The starting design was a 120-residue nanobody (VHH) modelled against a thioredoxin-like fold domain-containing protein from a candidate division WOR-3 bacterium. All structures and outcomes here were predicted by computer, and none was checked at the bench.

Target sequence, possibly one domain of the protein: MISFFVFGKEGCPICKKVYHKIEYFKNSYLPESEITYYDMETVDGLAEGAYRDISEVPTVVLEKDGKELARWIKVPPTYKKLREILGI

Starting nanobody: QVQLQESGGGLVQPGGSLRLSCAASGSISRFNLMGWYRQDPGKGRELVALISRRGITIYAGSVKGRFTISRDNAKNTVYLEMSSLKPEDTAVYYCNAEPLRASSPDEQFWGQGTQVTVSS

Backbone model:
């Protein structure tokens, strides 16, 4: 199971752009994967961010079978990089 | 600026083994991914192996089961143990590091490369 987590917050317009960039990749190359946006100004988003030691937004976390493969702080990954590390 | 220095390349017979090392000029804990690419003359670089901050490894299909990537944070070094070497493994091997916190989408650091030649 491939999962994308995008951490952001209200008042961060670039955060939503990063989410949509990753969402487009997911829908185009990995429709069976999951993507979740966590707003770190909500209770659930703050808790998930703390669990994963997220201190800056946007942050993209890529997991496979519950294990973190990579994370990107502020600057999101390119599609080329994502395809390379996922073997697609 | 981060500097990466490869070592351990050389000439080896088919079926032989080599160990490549990539020493970084600073702490490797700041890198998201580190690993190895290789390049044949006249071709593009291809991924060989990557290792994440948390030690998760990724291998190209052609080397899986024969090559092992590892890291030593105390020595700021990443290793590639190569075994059962074949003539098609002949290439220049480049160390690569991707920063955890990049300034641009393509920011990466490369070593100078080390030649591996598998020939009888």
């Amino acid at each position: 199971m491939i999962s994308f987590f995008v951490f952001g917050k209200e008042g961060c317009p670039i955060c939503k752009k990063v989410y949509h960039k990753i969402e487009y990749f997911k829908n185009s190359y990995l429709p069976e994967s999951e993507i979740t946006y966590y707003d770190m100004e909500t209770v659930d988003g703050l808790a998930e961010g703390a669990y994963r030691d997220i201190s800056e937004v946007p942050t993209v976390v890529l997991e496979k079978d519950g294990k973190e493969l990579a994370r990107w702080i502020k600057v999101p990954p390119t599609y080329k990089k994502l395809r390379e590390i996922l073997g697609i | 600026q981060v500097q990466l220095q490869e070592s351990g390349g050389g000439l080896v017979q088919p079926g032989g083994s080599l160990r490549l090392s990539c020493a970084a000029s600073g702490s490797i804990s700041r890198f998201n991914l580190m690993g190895w690419y290789r390049q044949d003359p006249g071709k593009g670089r291809e991924l060989v192996a990557l290792i994440s901050r948390r030690g998760i490894t990724i291998y190209a299909g052609s080397v899986k089961g024969r090559f092992t990537i590892s890291r030593d944070n105390a020595k700021n070094t990443v290793y590639l143990e190569m075994s059962s070497l074949k003539p098609e493994d002949t290439a220049v091997y480049y160390c690569n590091a991707e920063p955890l916190r990049a300034s641009s989408p393509d920011e990466q650091f490369w070593g100078q490369g080390t030649q591996v030649t598998v020939s009888s």

Numbering runs sequentially along each chain and follows no antibody scheme. The nanobody sat against a target strand and the following loop and helix. In CDR1, Asn32 rested on target Ala70 and hydrogen-bonded to the backbone of target Arg71, while Leu33 lay against target Ile85. Framework Tyr37 hydrogen-bonded to target Glu84.

In CDR2, Ser52 and Ile56 covered target Leu69, and Ile58 met target Ile85. The binder's Arg53 and Arg54 both formed salt bridges with target Glu68, close to the like charge of target Arg71. In CDR3, Glu98 paired with target Lys81 and Arg101 with target Glu56, while Leu100 and Pro105 added nonpolar contacts. Each candidate was built from the best design so far, the incumbent, and compared with it.

## Candidate 1: L33K and I58P

In simulations of the complex, the L33K/I58P variant bound far less favorably than the incumbent. The binder's Leu33 and Ile58 had both leaned on target Ile85, and the variant could not be placed reliably. Lysine may have brought charge into a nonpolar patch, or proline may have distorted the binder's backbone.

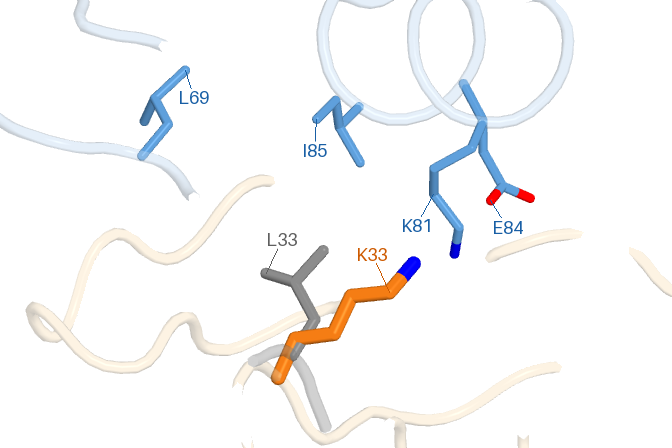
L33K laid onto the earlier pose near target Leu69, Lys81, Glu84 and Ile85, with the old side chain gray, the new one orange and target residues blue. Throughout, dashed lines are the polar contacts of just the one model drawn; some don't hold up in repeat predictions, and the text doesn't count them.

## Candidate 2: N32D and L100P

Taken together, N32D and L100P were predicted to give much looser binding. No dependable pose emerged. The binder's Asn32 had bonded to the backbone of target Arg71, and its Leu100 had covered target Arg71 and Ile73. Aspartate's side chain cannot donate a hydrogen bond, nor can proline's backbone, so either might have suited this strand poorly.

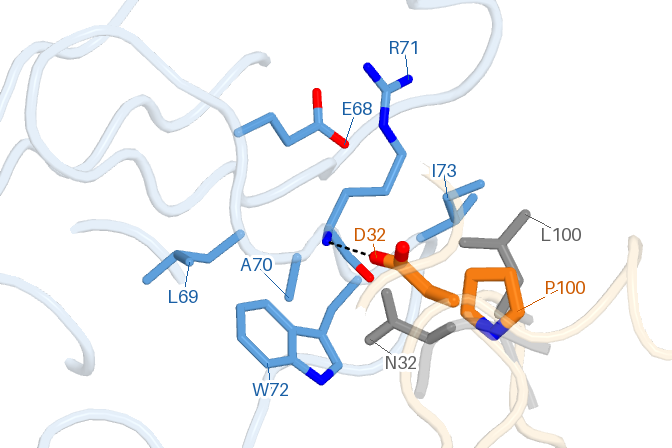
N32D and L100P beside the target stretch from Glu68 to Ile73.

## Candidate 3: S103R

Under S103R, predicted affinity went up, and the variant became the incumbent. The binder's Ser103 had only grazed target Val75, and arginine found no lasting partner. However, binder Leu100 gained a hydrogen bond between its backbone and that of target Ile73. The benefit may therefore have been indirect, arising from how CDR3 settled.

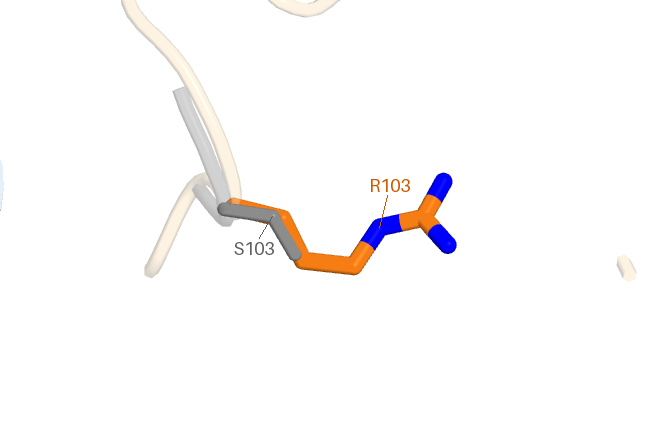
S103R, with no target residue near enough to be drawn.

## Candidate 4: N32D and Q108E

After N32D and Q108E, the nanobody was expected to bind far more loosely. Its position on the target became uncertain. Binder Gln108 had merely brushed target Lys81, whereas binder Asn32 had held the target's backbone. With N32D now common to two large losses, suspicion fell on the aspartate, although neither candidate isolated it.

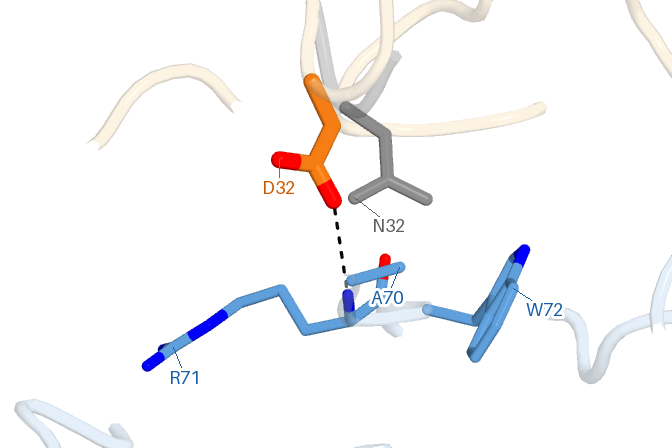
N32D near target Ala70, Arg71 and Trp72.

## Candidate 5: R54F and P105L

With R54F and P105L engineered in, the nanobody was predicted to be a much looser partner. Its Phe54 lay against target Glu68 without arginine's salt bridge. Its Leu105 kept proline's contact with target Val75 and reached target Thr78, but binder Leu100 lost its backbone bond to target Ile73. The missing charge or a less rigid CDR3 could have been responsible.

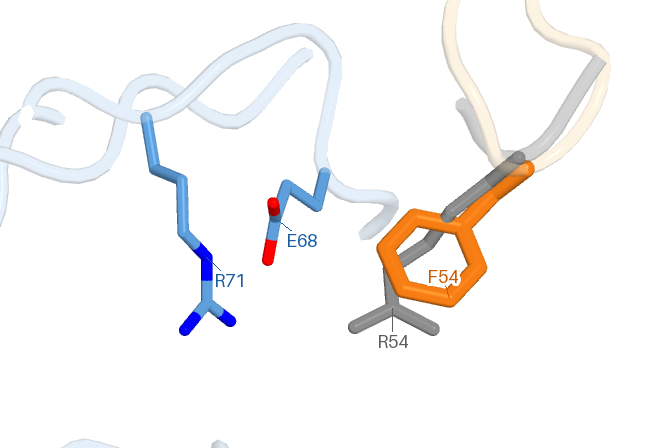
R54F beside target Glu68 and Arg71.

## Candidate 6: N32V and E98I

In simulations, the N32V/E98I variant bound far less favorably than the incumbent. It adopted another pose, with binder Val32 against target Ala50 and Tyr51. Binder Glu98 had bonded to target Trp72 and paired with target Lys81, but isoleucine made no consistent contact. Making both polar side chains nonpolar probably removed interactions that oriented the nanobody.

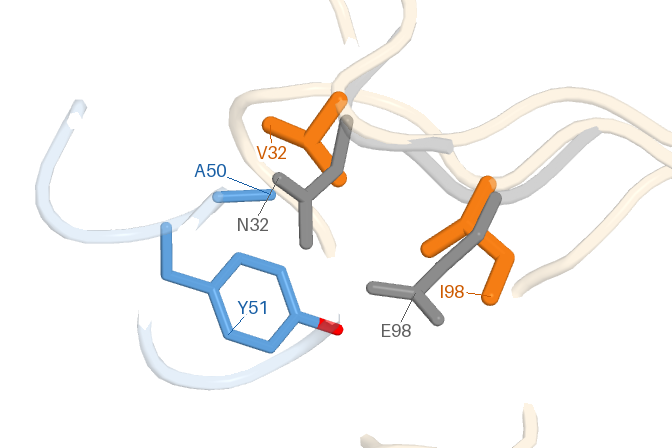
N32V and E98I, with the old binder laid onto the new pose and target Ala50 and Tyr51 drawn.

## Candidate 7: I58L and L100V

Taken as a pair, I58L and L100V gave much weaker computed binding. The pose changed: binder residue 58 left target Ile85 for target Glu41, Thr42, Val43 and Leu46, and binder Val100 retained none of leucine's hold on target Arg71 and Ile73. Both replacements stayed hydrophobic, suggesting that shape mattered at one or both positions.

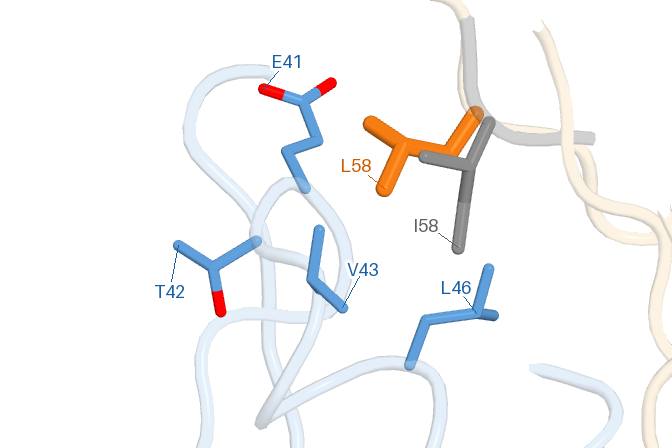
I58L near target Glu41, Thr42, Val43 and Leu46, with the old binder laid onto the new pose.

## Candidate 8: I56V

Under I56V, modelled affinity held about steady, and the incumbent stayed. Valine touched target Lys67 and Leu69 as isoleucine had, and binder Leu33 picked up a contact with target Ala70. Isoleucine's extra carbon appeared dispensable, perhaps because valine preserved the same branching near the backbone.

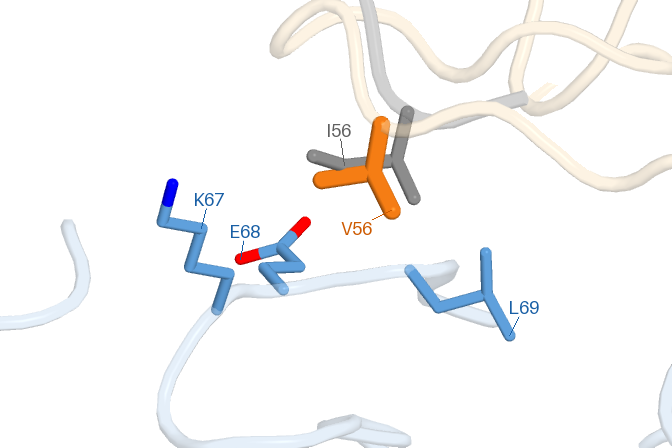
I56V beside target Lys67, Glu68 and Leu69.

## Candidate 9: R54H

After R54H, the nanobody was predicted to bind much more loosely. Histidine made no persistent contact in place of arginine's salt bridge to target Glu68, and the backbone bond between binder Leu100 and target Ile73 disappeared. Being shorter and mostly uncharged at neutral pH, histidine presumably gave up the ion pair without offering enough in return.

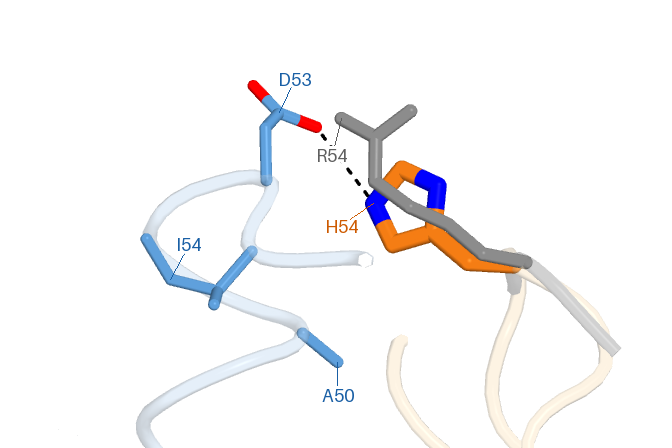
R54H near target Ala50, Asp53 and Ile54, with the old binder laid onto the new pose.

## Candidate 10: R54Y and I58R

Engineering in R54Y and I58R made the nanobody a far looser partner in the predictions. Its Tyr54 rested on target Glu68 without a salt bridge, and its Leu100 again lost the backbone bond. Binder Arg58 only skimmed target Glu84 and Gly87, where isoleucine had sat against target Ile85. Losing that hydrophobic contact plausibly contributed.

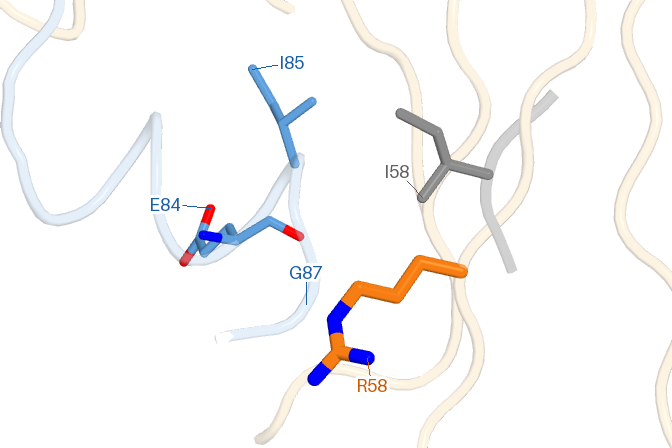
I58R near target Glu84, Ile85 and Gly87.

## Candidate 11: I58T and L100I

In simulations, the I58T/L100I variant bound far less favorably than the incumbent. No trustworthy arrangement of the complex was found. Threonine would offer target Ile85 less nonpolar surface, while isoleucine's branching might disturb the fit that binder Leu100 had against target Arg71 and Ile73. The two effects could not be separated.

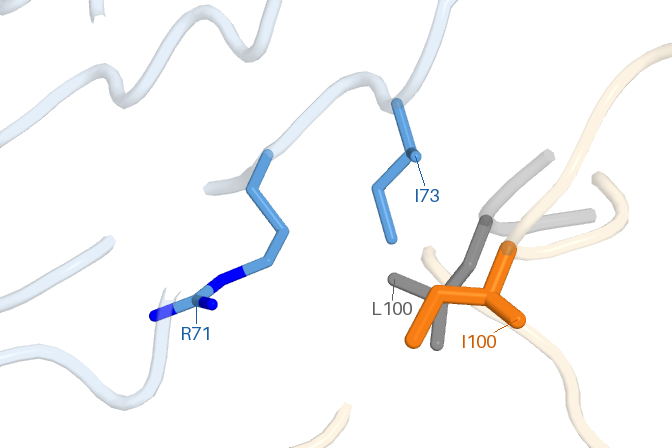
L100I beside target Arg71 and Ile73.

## Candidate 12: R54F and Q108E

Taken together, R54F and Q108E were predicted to tighten binding, and both joined S103R in the incumbent. Binder Glu108 formed a salt bridge with target Lys81, which glutamine had hardly reached. Binder Phe54 traded arginine's salt bridge for packing against target Glu68, removing a positive charge near target Arg71.

Elsewhere, the binder's Leu33 met target Ala70, its Ser52 bonded to the backbone of target Glu68, and its Asp106 met target Lys81. The hydrogen bonds from binder Glu98 to target Trp72 and from binder Leu100 to target Ile73 were lost, so neither seemed essential. Better charge matching may explain the gain, but neither replacement was isolated. Each had earlier fared badly in another pairing, which cast further suspicion on N32D and P105L.

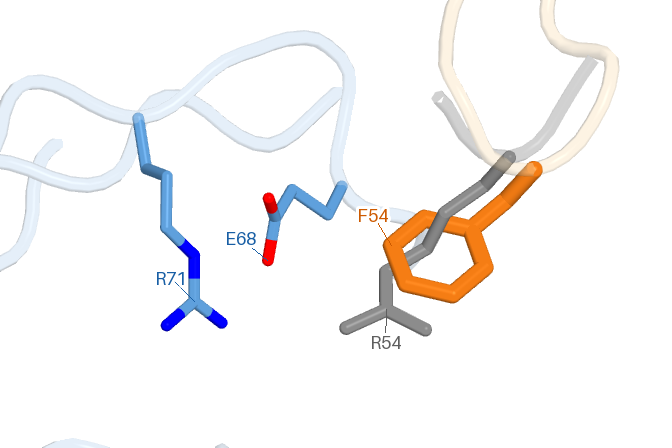
R54F with target Glu68 and Arg71.

## Candidate 13: F54H and I56H

Under F54H and I56H, computed affinity fell sharply. Binder His54 still lay on target Glu68, while binder His56 kept target Leu69 but lost target Lys67. A new contact between binder Leu50 and target Ile85 did not compensate. The polar rings may have been poor substitutes for nonpolar side chains along this strand.

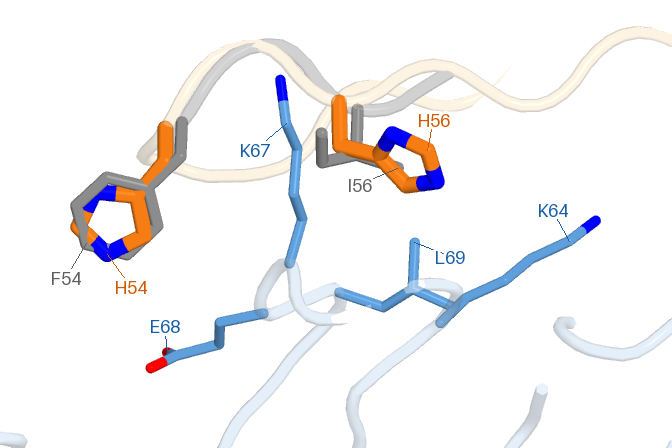
I56H and F54H near target Lys64, Lys67, Glu68 and Leu69.

## Candidate 14: N32Y

After N32Y, binding was expected to be far looser. The nanobody no longer took up a well-defined position. This single replacement pointed directly to the importance of binder Asn32: tyrosine was probably too bulky to fit against target Ala70 and could not reproduce the bond to the backbone of target Arg71.

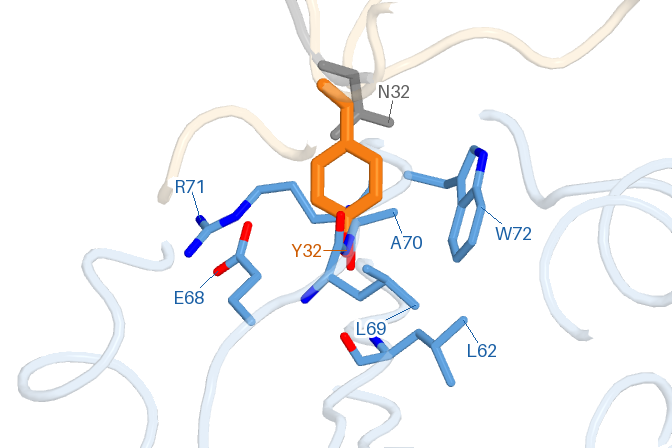
N32Y laid onto the earlier pose, near target Leu62 and Glu68 through Trp72.

## Candidate 15: R53K and P105L

With R53K and P105L built in, the target was predicted to find the nanobody a much looser partner. The pose was too uncertain to read. Lysine kept the charge of binder Arg53 but lacked the forked group that had paired with target Glu68. Leucine again removed the proline beside target Val75, possibly loosening CDR3.

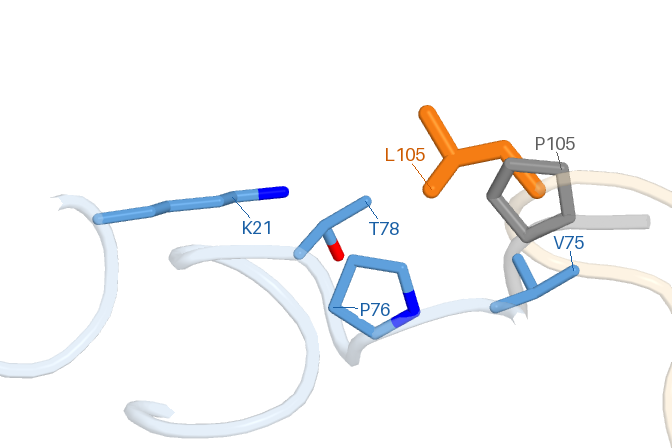
P105L near target Lys21, Val75, Pro76 and Thr78.

## Candidate 16: N32L and I58M

In simulations, the N32L/I58M variant bound far less favorably than the incumbent. It yielded no reliable complex. Leucine resembles asparagine in shape, but its side chain cannot hydrogen-bond to the backbone of target Arg71. Flexible methionine may also have fitted target Leu69 and Ile85 less well than binder Ile58 had.

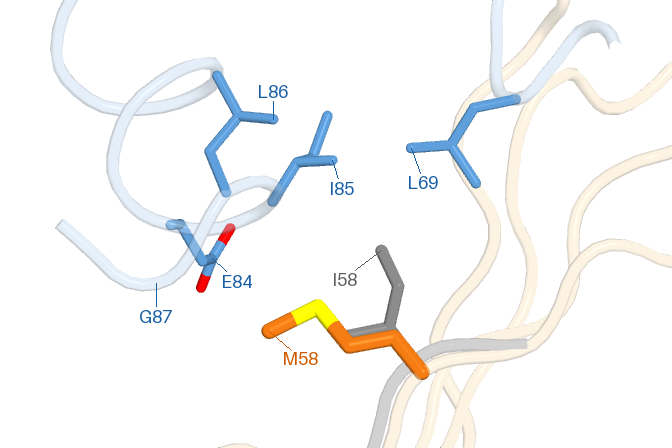
I58M laid onto the earlier pose, near target Leu69 and Glu84 through Gly87.

## Candidate 17: L50M and A102G

Taken jointly, L50M and A102G gave much weaker predicted binding. Binder Met50 pressed against target Glu84 and Ile85, where leucine had only brushed the latter. Binder Gly102, like alanine, scarcely met target Ile73 and Val75, and binder Glu98 regained its bond to target Trp72. These contacts did not explain the loss.

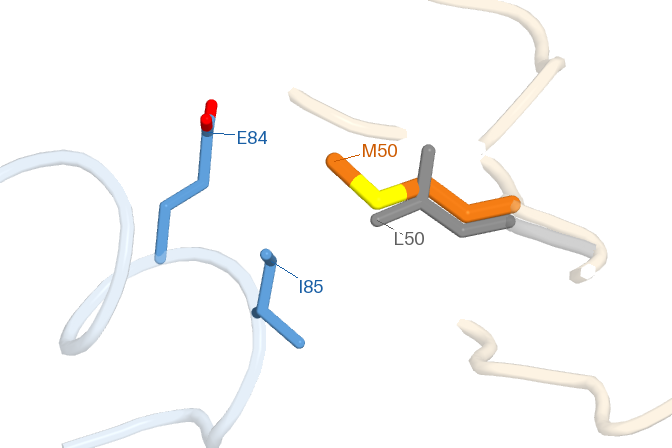
L50M beside target Glu84 and Ile85.

## Candidate 18: L33P and R103G

Under L33P and R103G, modelled affinity dropped steeply. The nanobody's placement was left unresolved. Its Leu33 had spanned target Ala70 and Ile85, while its Arg103 had only grazed target Val75. Proline could have disrupted that packing and the neighboring binder Asn32, and glycine could have made CDR3 too mobile.

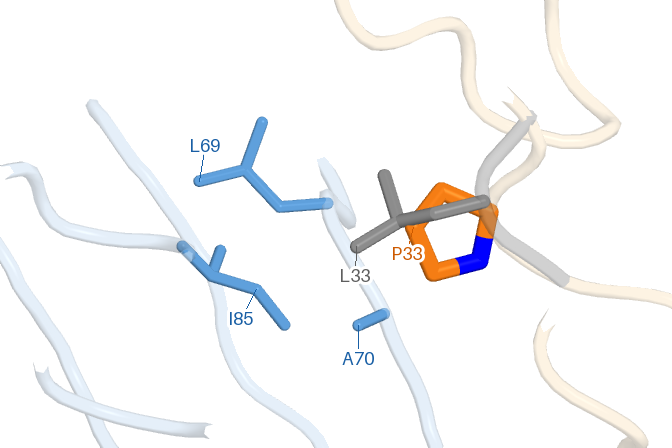
L33P near target Leu69, Ala70 and Ile85.

## Candidate 19: I56V and S104K

After I56V and S104K, the nanobody was predicted to bind more tightly, and both replacements were kept. Binder Val56 retained target Lys67 and Leu69 and added target Lys64. Binder Lys104, like serine, made only glancing contact with target Val75. Since I56V alone had been neutral earlier, the gain may have depended on the lysine or on the intervening replacements; the contacts did not settle which.

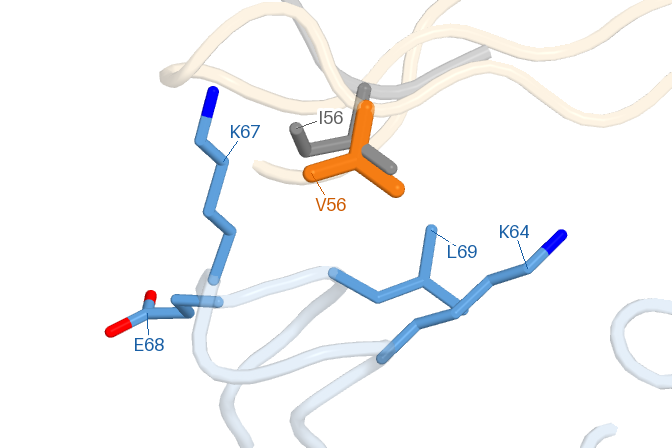
I56V beside target Lys64, Lys67, Glu68 and Leu69.

## The resulting design

Candidate 19 was the best overall, with far more favorable predicted binding than the start and a confidently modelled interface. It carried R54F, I56V, S103R, S104K and Q108E.

Final nanobody: QVQLQESGGGLVQPGGSLRLSCAASGSISRFNLMGWYRQDPGKGRELVALISRFGVTIYAGSVKGRFTISRDNAKNTVYLEMSSLKPEDTAVYYCNAEPLRARKPDEEFWGQGTQVTVSS

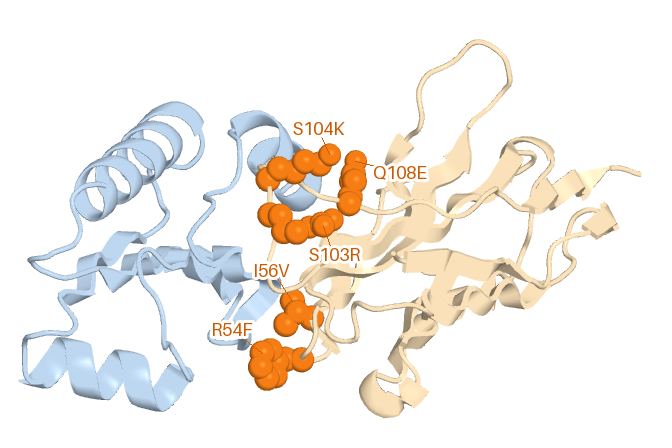
The whole final complex, with the target pale blue, the binder pale orange and side chains that differ from the start as orange spheres.

## What the target wanted from a binder

Along the target's strand, the predictions favored a small hydrogen-bonding amide at binder position 32, against target Ala70 and the backbone of target Arg71. Every candidate that replaced this asparagine fared far worse. They also favored aliphatic side chains over target Leu69 and Ile85: binder Leu33, Leu50 and Ile58, with valine or isoleucine at 56. Binder Leu100 lay on target Arg71, and binder Pro105 on target Val75.

Around that patch, the predictions favored complementary charges, with binder Arg53 facing target Glu68, binder Arg101 facing target Glu56, and binder Glu98 and Glu108 facing target Lys81. The binder's Tyr37, Ser52 and Asp106 added hydrogen bonds to target Glu84, Glu68 and Thr78, respectively. Binder position 54 accepted arginine, or phenylalanine alongside Q108E, and positions 103 and 104 accommodated basic side chains with little direct contact.

The predictions argued against histidine at binder position 54 and against new prolines or polar groups at the aliphatic positions. Even conservative replacements at binder positions 50, 53, 58 and 100 accompanied large losses. Most of these warnings came from paired replacements, so the firmest were those against N32Y and R54H, each tested alone.